Nanobody variants against a Bacillota CPCC protein

The target is a cysteine-rich CPCC domain-containing protein from Bacillota, possibly a single domain of it. The site is mostly loops, with some strand and helix, and mixes acidic side chains with hydrophobic ones.

Target sequence: MMRLHCPCCENFTVDSDDEVIVDICDVCFWQYDVTAHEQPDRNIGANHISLTHAKENYRQFGVCKKEFIHMVRKPLQEELPENNKE

Starting nanobody: QLQLVESGGGLVQAGGSLRLSCTASGFLDLAGWFRQGPGKEREFVASISVSRGSTVYADSVKGRFTISRDNAKNTLYLQMNSLKSEDTAVYYCATRVPRPGSPSGLSKRWYWGKGTRVTVSS

The predicted pose of the binder on its target:
Amino acid sequence: MMRLHCPCCENFTVDSDDEVIVDICDVCFWQYDVTAHEQPDRNIGANHISLTHAKENYRQFGVCKKEFIHMVRKPLQEELPENNKE
Amino acid sequence: QLQLVESGGGLVQAGGSLRLSCTASGFLDLAGWFRQGPGKEREFVASISVSRGSTVYADSVKGRFTISRDNAKNTLYLQMNSLKSEDTAVYYCATRVPRPGSPSGLSKRWYWGKGTRVTVSS
Repeated sequence: MMRLHCPCCENFTVDSDDEVIVDICDVCFWQYDVTAHEQPDRNIGANHISLTHAKENYRQFGVCKKEFIHMVRKPLQEELPENNKE
Repeated sequence: QLQLVESGGGLVQAGGSLRLSCTASGFLDLAGWFRQGPGKEREFVASISVSRGSTVYADSVKGRFTISRDNAKNTLYLQMNSLKSEDTAVYYCATRVPRPGSPSGLSKRWYWGKGTRVTVSS
């Protein structure tokens, strides 16, 4: 099972497991969604916010949407982009 | 070994109420409910902290749904009031499990049961 970076916060927090139909980043709470990834400026898909807006929220508040602020955490060392270059 | 069994789904009239139950072998740090409507992706509904009892709700259900636990029975509940047709979905009980291959052992992911169907008729 290979980890992939979350498109919202860039930490390596999502699985490549084909059984993960609702893969949610523990750091920013972004739910992986192919449609939202392909159309990042549109509010489309399961998150009910565009990927672009979610990234801005993460930068400002540490979470993809403010309503989830109490469900997230700081990234673990193993999840940091600099620790997952391969 | 982790088992999550949902029950309590069914057909209910708009404006009505329904109580979902989930019996589990155990709940780790967070327990919650997700749902998947016809032709839609699975979405978050509500969660409760196992240790603290604090709750979080999706905006679409705030004020209408209440999540709770009975620790003695390892049971999670979702009380659904003022139901709308948009609440029609398969509802999944969920908890977190350790993520395989985490070097620290601290990374977790959500694990879901098989779900229980709720249909809200107008």

Numbering runs sequentially along each chain and follows no antibody scheme. All structures are computed rather than measured, and every verdict on binding is a prediction from the modelled interface.

In the starting design, binder residues F44, S47 and V56 gather around target M71, with F44 also reaching F29 and F68. Binder F34 and W110 rest on target I24. The long CDR3 loop pairs R96 with target D26, and R99 and R109 with target D15, while its S102 and S104 hydrogen-bond to target E78. Each step alters the working design, meaning the best variant so far.

1. Two CDR3 swaps, S102→G and K108→Q, together rank lower than the start. Beforehand, S102 hydrogen-bonds to target E78 and K108 only grazes target D26. The variant has no reliable pose, so its contacts cannot be read. Losing a hydroxyl and a positive charge near acidic residues could hurt, but the effects cannot be separated. The start remains the working design.

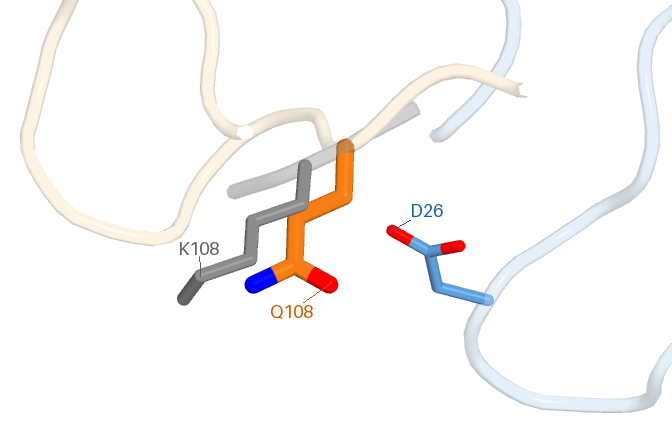
K108→Q beside target D26, with the old side chain in gray, the new one in orange and target residues in blue. Each close-up shows one of several predicted models, with close polar atoms joined by dashes; the discussion ignores those that don't recur across predictions.

2. S107→R, also in CDR3, is predicted to bind more tightly. Serine makes only glancing contact with the target, whereas arginine forms salt bridges with target D15 and E79. It also lies against target R3, where the repulsion is presumably outweighed by the neighbouring acids. Elsewhere, binder L30 now meets target M71, and binder W110 meets target F29. R107 is carried forward.

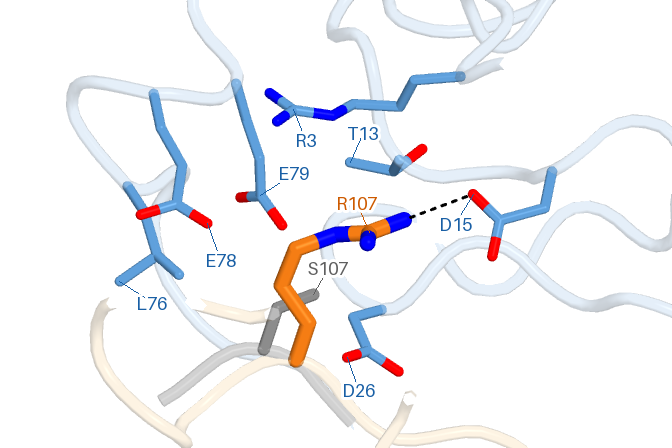
S107→R among target residues including R3, D15, E78 and E79.

3. R96→G, at the base of CDR3, scores far below the working design. Glycine removes the side chain that forms a salt bridge with target D26, and the calculation cannot place the variant with confidence. That charge pair may help anchor the loop. R96 stays.

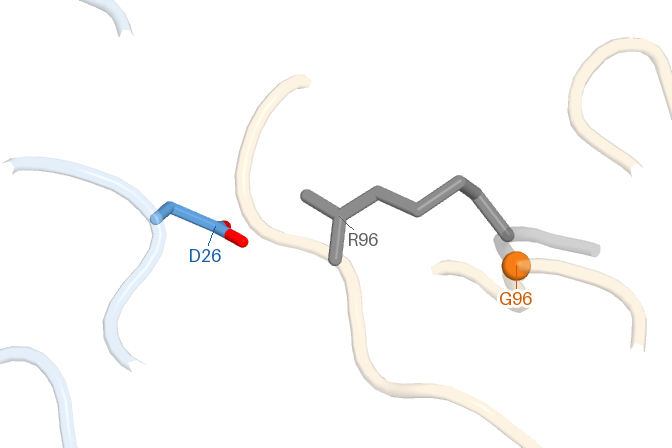
R96→G next to target D26.

4. The calculation favors S54→R in CDR2. Serine has no consistent partner on the target, while arginine lies against target H70. No salt bridge appears, so the benefit may come from a longer side chain reaching the histidine ring. R54 joins the working design.

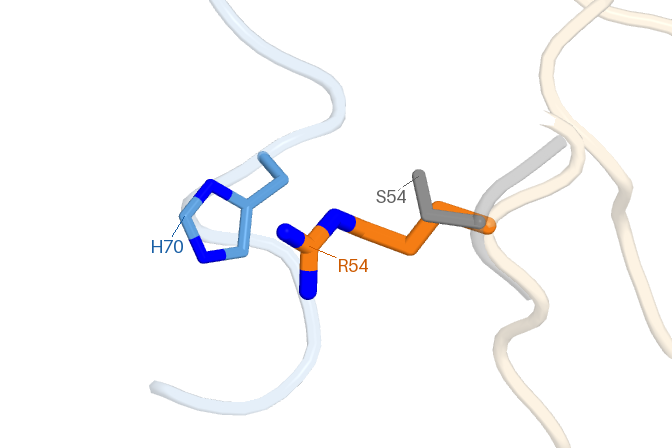
S54→R with target H70.

5. R107→Y is predicted to bind far more weakly. In the working design, this arginine bridges to target D15 and E79 and hydrogen-bonds to the backbone of target T13. With tyrosine, no dependable pose emerges. A neutral, rigid ring probably makes a poor substitute for a flexible cation between these acids, and the swap is dropped.

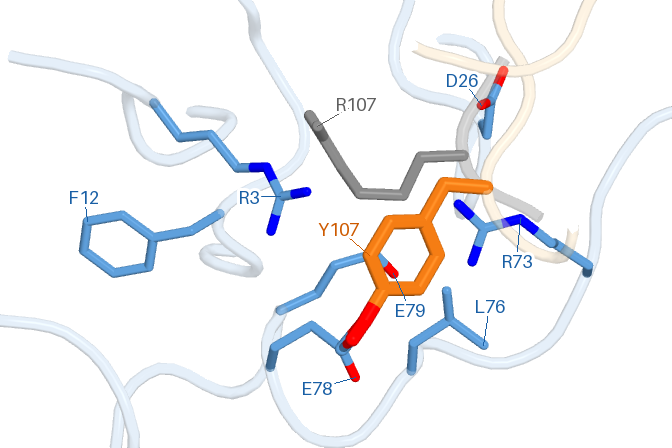
R107→Y with target residues including R3, F12, E78 and E79.

6. Combining R54→L in CDR2 with K108→S in CDR3 gives a variant that ranks lower. Leucine still touches target H70. Serine keeps the backbone hydrogen bond that K108 makes to target D26 in this comparison and adds one through its side chain. Binder R52 and R96 also gain hydrogen bonds to the target backbone, at H70 and M71 respectively. These contacts do not explain the decline, and neither swap is kept.

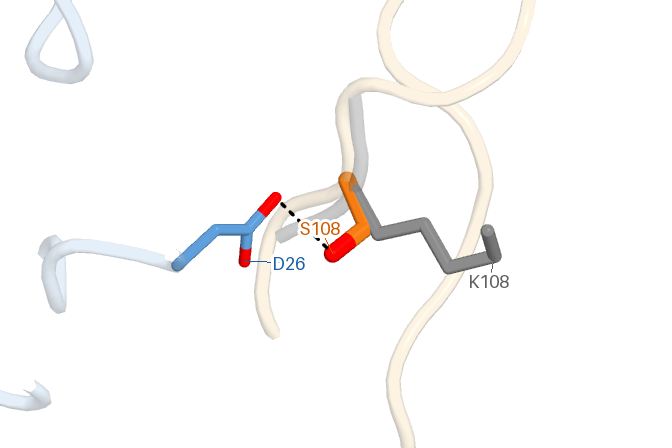
K108→S alongside target D26.

7. L30→Y in CDR1 and R52→D in CDR2 jointly score above the working design. Tyrosine preserves leucine's contact with target M71 and adds a hydrogen bond to the backbone of target H70. Neither residue at binder position 52 engages the target steadily. Farther away, binder S102, P103 and S104 gain contacts with target E78, while binder V56 loses touch with target E67. A ring tipped with a hydroxyl plausibly suits the M71 region, but credit cannot be assigned to either swap alone. Both are carried forward.

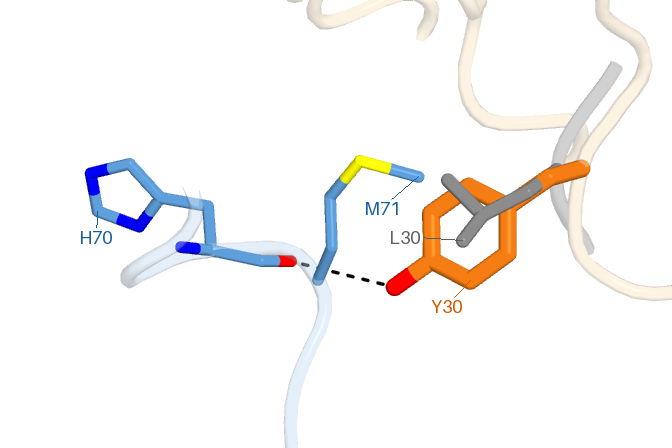
L30→Y near target H70 and M71.

8. R96→I is strongly disfavored by the calculation. The salt bridge to target D26 disappears, and the nanobody adopts a different pose in which isoleucine rests on target I24 and F29. Together with the glycine result, this suggests that the charge pair helps set the binder's orientation and that hydrophobic contact does not replace it. The working design keeps R96.

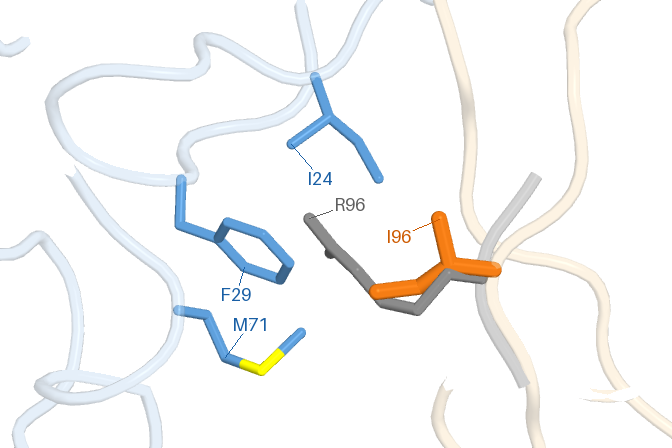
R96→I with target I24, F29 and M71, the old binder laid onto the new pose.

9. The reversal R107→S ranks lower. The salt bridges to target D15 and E79 give way to faint contacts, and binder R99 now sits near the like charge of target R3. This agrees with step 2: serine seems to lack the reach and charge to engage these acids. R107 is retained.

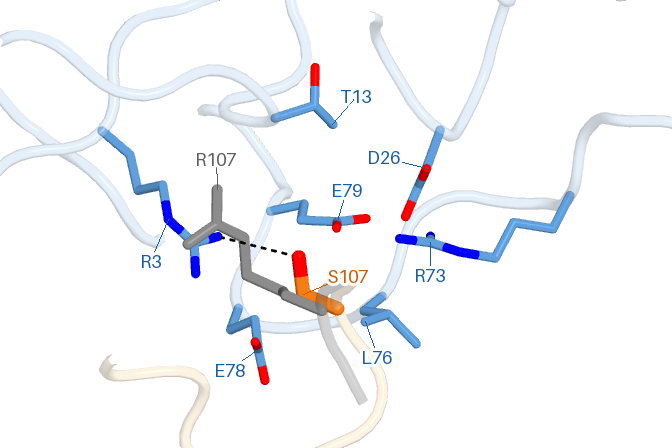
R107→S amid target residues including R3, T13, E78 and E79.

10. V56→Y, on the strand following the CDR2 loop, is predicted to bind more weakly. Valine nestles against target F68 and M71, whereas tyrosine trades F68 for H70. Binder Y30 and R54 both lose their contacts with target H70, although binder D59 gains a backbone hydrogen bond to target E67. The larger ring may be displacing its neighbours, and valine stays.

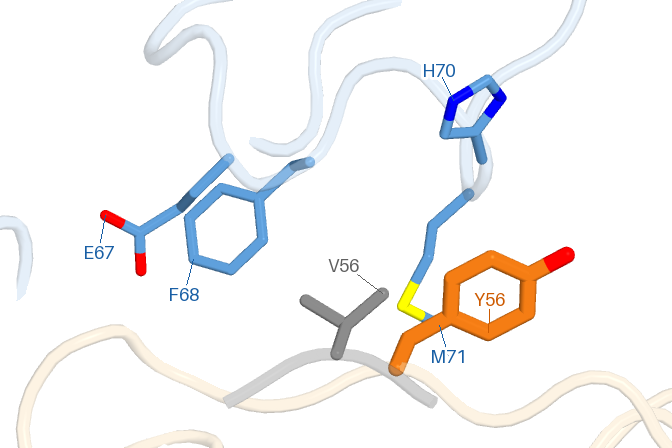
V56→Y with target E67, F68, H70 and M71.

11. R99→Y and R107→I, made together in CDR3, score far below the working design. R99 has salt bridges to target D15 and D23 and a hydrogen bond to the T13 backbone. Tyrosine instead touches target M1 and D15, hydrogen-bonding to the latter. Isoleucine only brushes target R3 and E79, and binder F44 loses target M71. Removing positive charge from this acidic region is the likely cost, though the share due to position 99 is unknown. Both arginines remain.

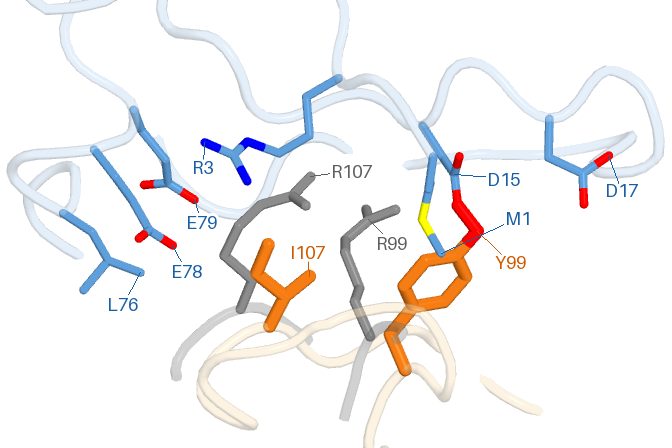
R107→I and R99→Y with target residues including M1, R3, D15 and E79.

12. Pairing V56→Y with S102→N ranks far lower. Tyrosine again shifts from target F68 to H70, which binder R54 no longer touches. Asparagine fails to keep serine's hydrogen bond to target E78, and the adjacent P103 contact and S104 backbone hydrogen bond to E78 go too. The drop is larger than with V56→Y alone, suggesting that the small serine suits this stretch of CDR3, at least alongside Y56. Neither swap is adopted.

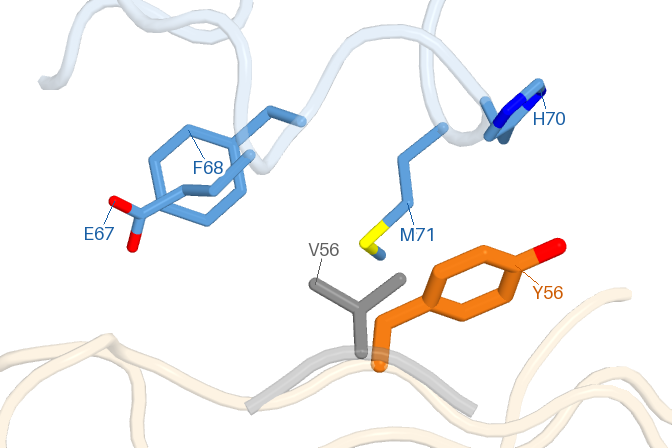
V56→Y beside target E67, F68, H70 and M71.

13. The calculation disfavors K108→Y. Tyrosine lies against target D26 and makes a backbone hydrogen bond to it, where lysine has only marginal contact. However, binder R96 loses its salt bridge to that same aspartate, and hydrogen bonds from binder S102 and the S104 backbone to target E78 vanish. New packing here and at binder E43 and V56 apparently does not repay those losses. K108 stays.

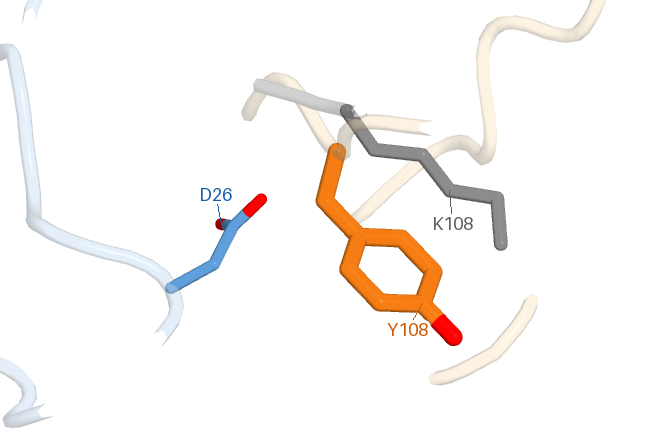
K108→Y next to target D26.

14. With V56→Y and the CDR3 swap W110→F, the nanobody is predicted to bind much more weakly. Tryptophan spans target I24 and M71, while the smaller phenylalanine meets I24 and F29. Tyrosine touches target H70 in place of F68 and M71. Binder S47 also leaves M71, and binder Y30 and S102 lose their hydrogen bonds. Uncovering the methionine may explain why this fares worse than V56→Y alone, but W110→F is not tested by itself. The pair is set aside.

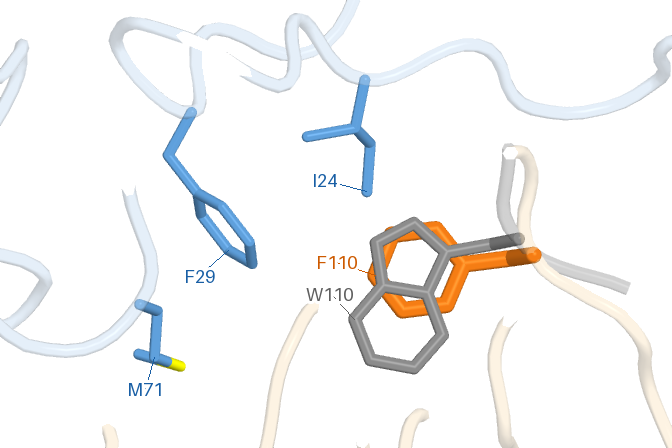
W110→F with target I24, F29 and M71.

15. V56→I scores below the working design. Isoleucine touches the same target residues as valine, F68 and M71, so the contacts offer no explanation. Since tyrosine also ranks lower here, one reading is that the position has little room for even an extra carbon. V56 is kept.

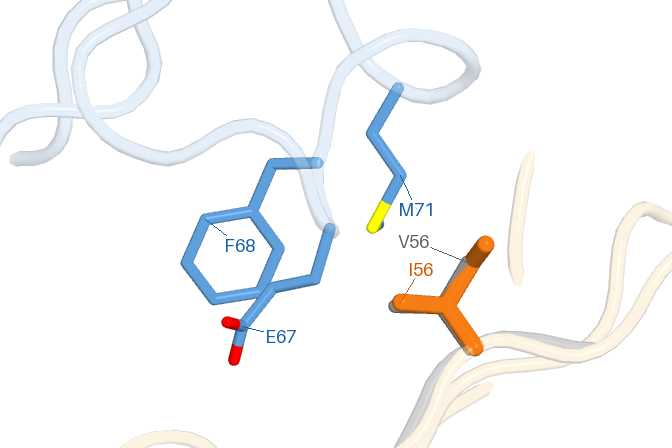
V56→I near target E67, F68 and M71.

16. S47→W, on the strand leading into the CDR2 loop, ranks far lower. Both side chains touch target M71, but with tryptophan present, binder F44 loses target F29 and M71. Binder R99 also gives up its salt bridge to target D23 while settling against D15. The bulky indole probably disrupts hydrophobic packing that serine leaves room for. S47 remains.

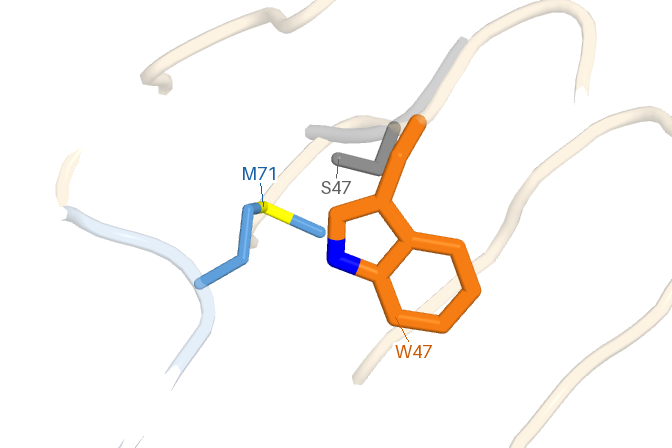
S47→W beside target M71.

17. P100→R and P103→R, both in CDR3, leave the ranking about level. P100 has no steady target contact, and its replacement only skims target M1. P103 rests on target E78, which the new arginine hardly reaches. Neither arginine forms a salt bridge, suggesting that added positive charge does little unless it is placed to pair with an acid. The working design is unchanged.

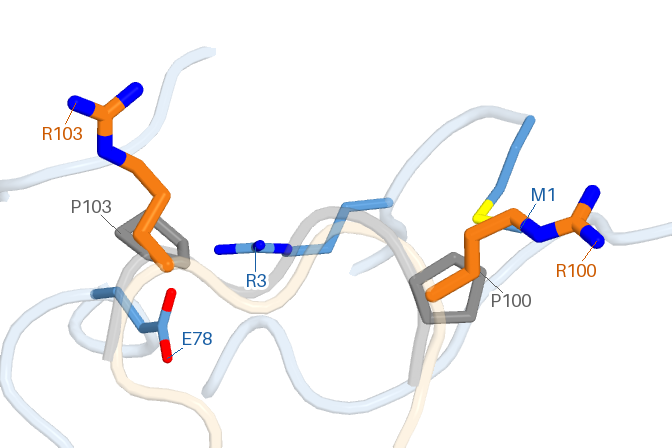
P103→R and P100→R with target M1, R3 and E78.

18. R107→K is predicted to bind far more weakly. Lysine keeps the positive charge and touches target E78, but it loses the salt bridges to target D15 and E79 while staying close to target R3. Arginine's longer reach and broad guanidinium group may be needed to span these acids. An unpaired cation beside R3 could also explain why lysine costs more than serine does. R107 stays.

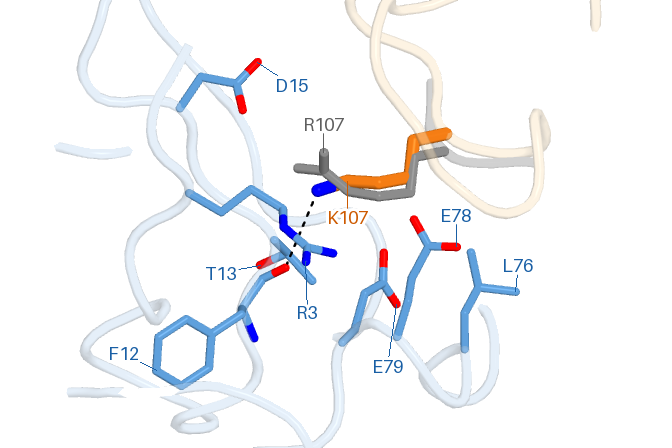
R107→K among target residues including R3, D15, E78 and E79.

The best design overall is the one from step 7, carrying L30→Y, R52→D, S54→R and S107→R. It ranks far higher than the start, and its predicted interface is moderately confident.

Final sequence: QLQLVESGGGLVQAGGSLRLSCTASGFLDYAGWFRQGPGKEREFVASISVSDGRTVYADSVKGRFTISRDNAKNTLYLQMNSLKSEDTAVYYCATRVPRPGSPSGLRKRWYWGKGTRVTVSS

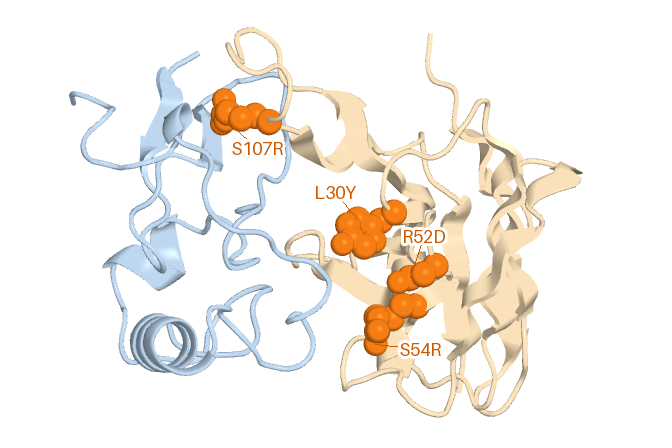
The whole final complex, with the target in pale blue, the binder in pale orange and side chains that differ from the start as orange spheres.

Against this target, the predictions favor arginines placed to meet particular acids: binder R96 at target D26, and binder R107 between target D15 and E79. Binder R99 plays a similar part at target D15 and D23, though it is changed only in a paired swap. Target E78 is met by the small residues S102, P103 and S104 of CDR3.

Around target F29, F68 and M71, the predictions favor keeping binder S47 and V56 small, alongside the aromatic F44 and W110, the latter also covering target I24. At target H70 they favor the reach of binder R54, and binder Y30 adds a hydrogen bond to the backbone there, although its benefit is seen only together with D52.

The changes to avoid, by the same predictions, are replacing the salt-bridging arginines (even with lysine at 107), adding bulk at binder positions 47 or 56, and gaining a local contact at the expense of an existing salt bridge, as tyrosine does at 108. Extra positive charge that finds no partner brings no predicted gain.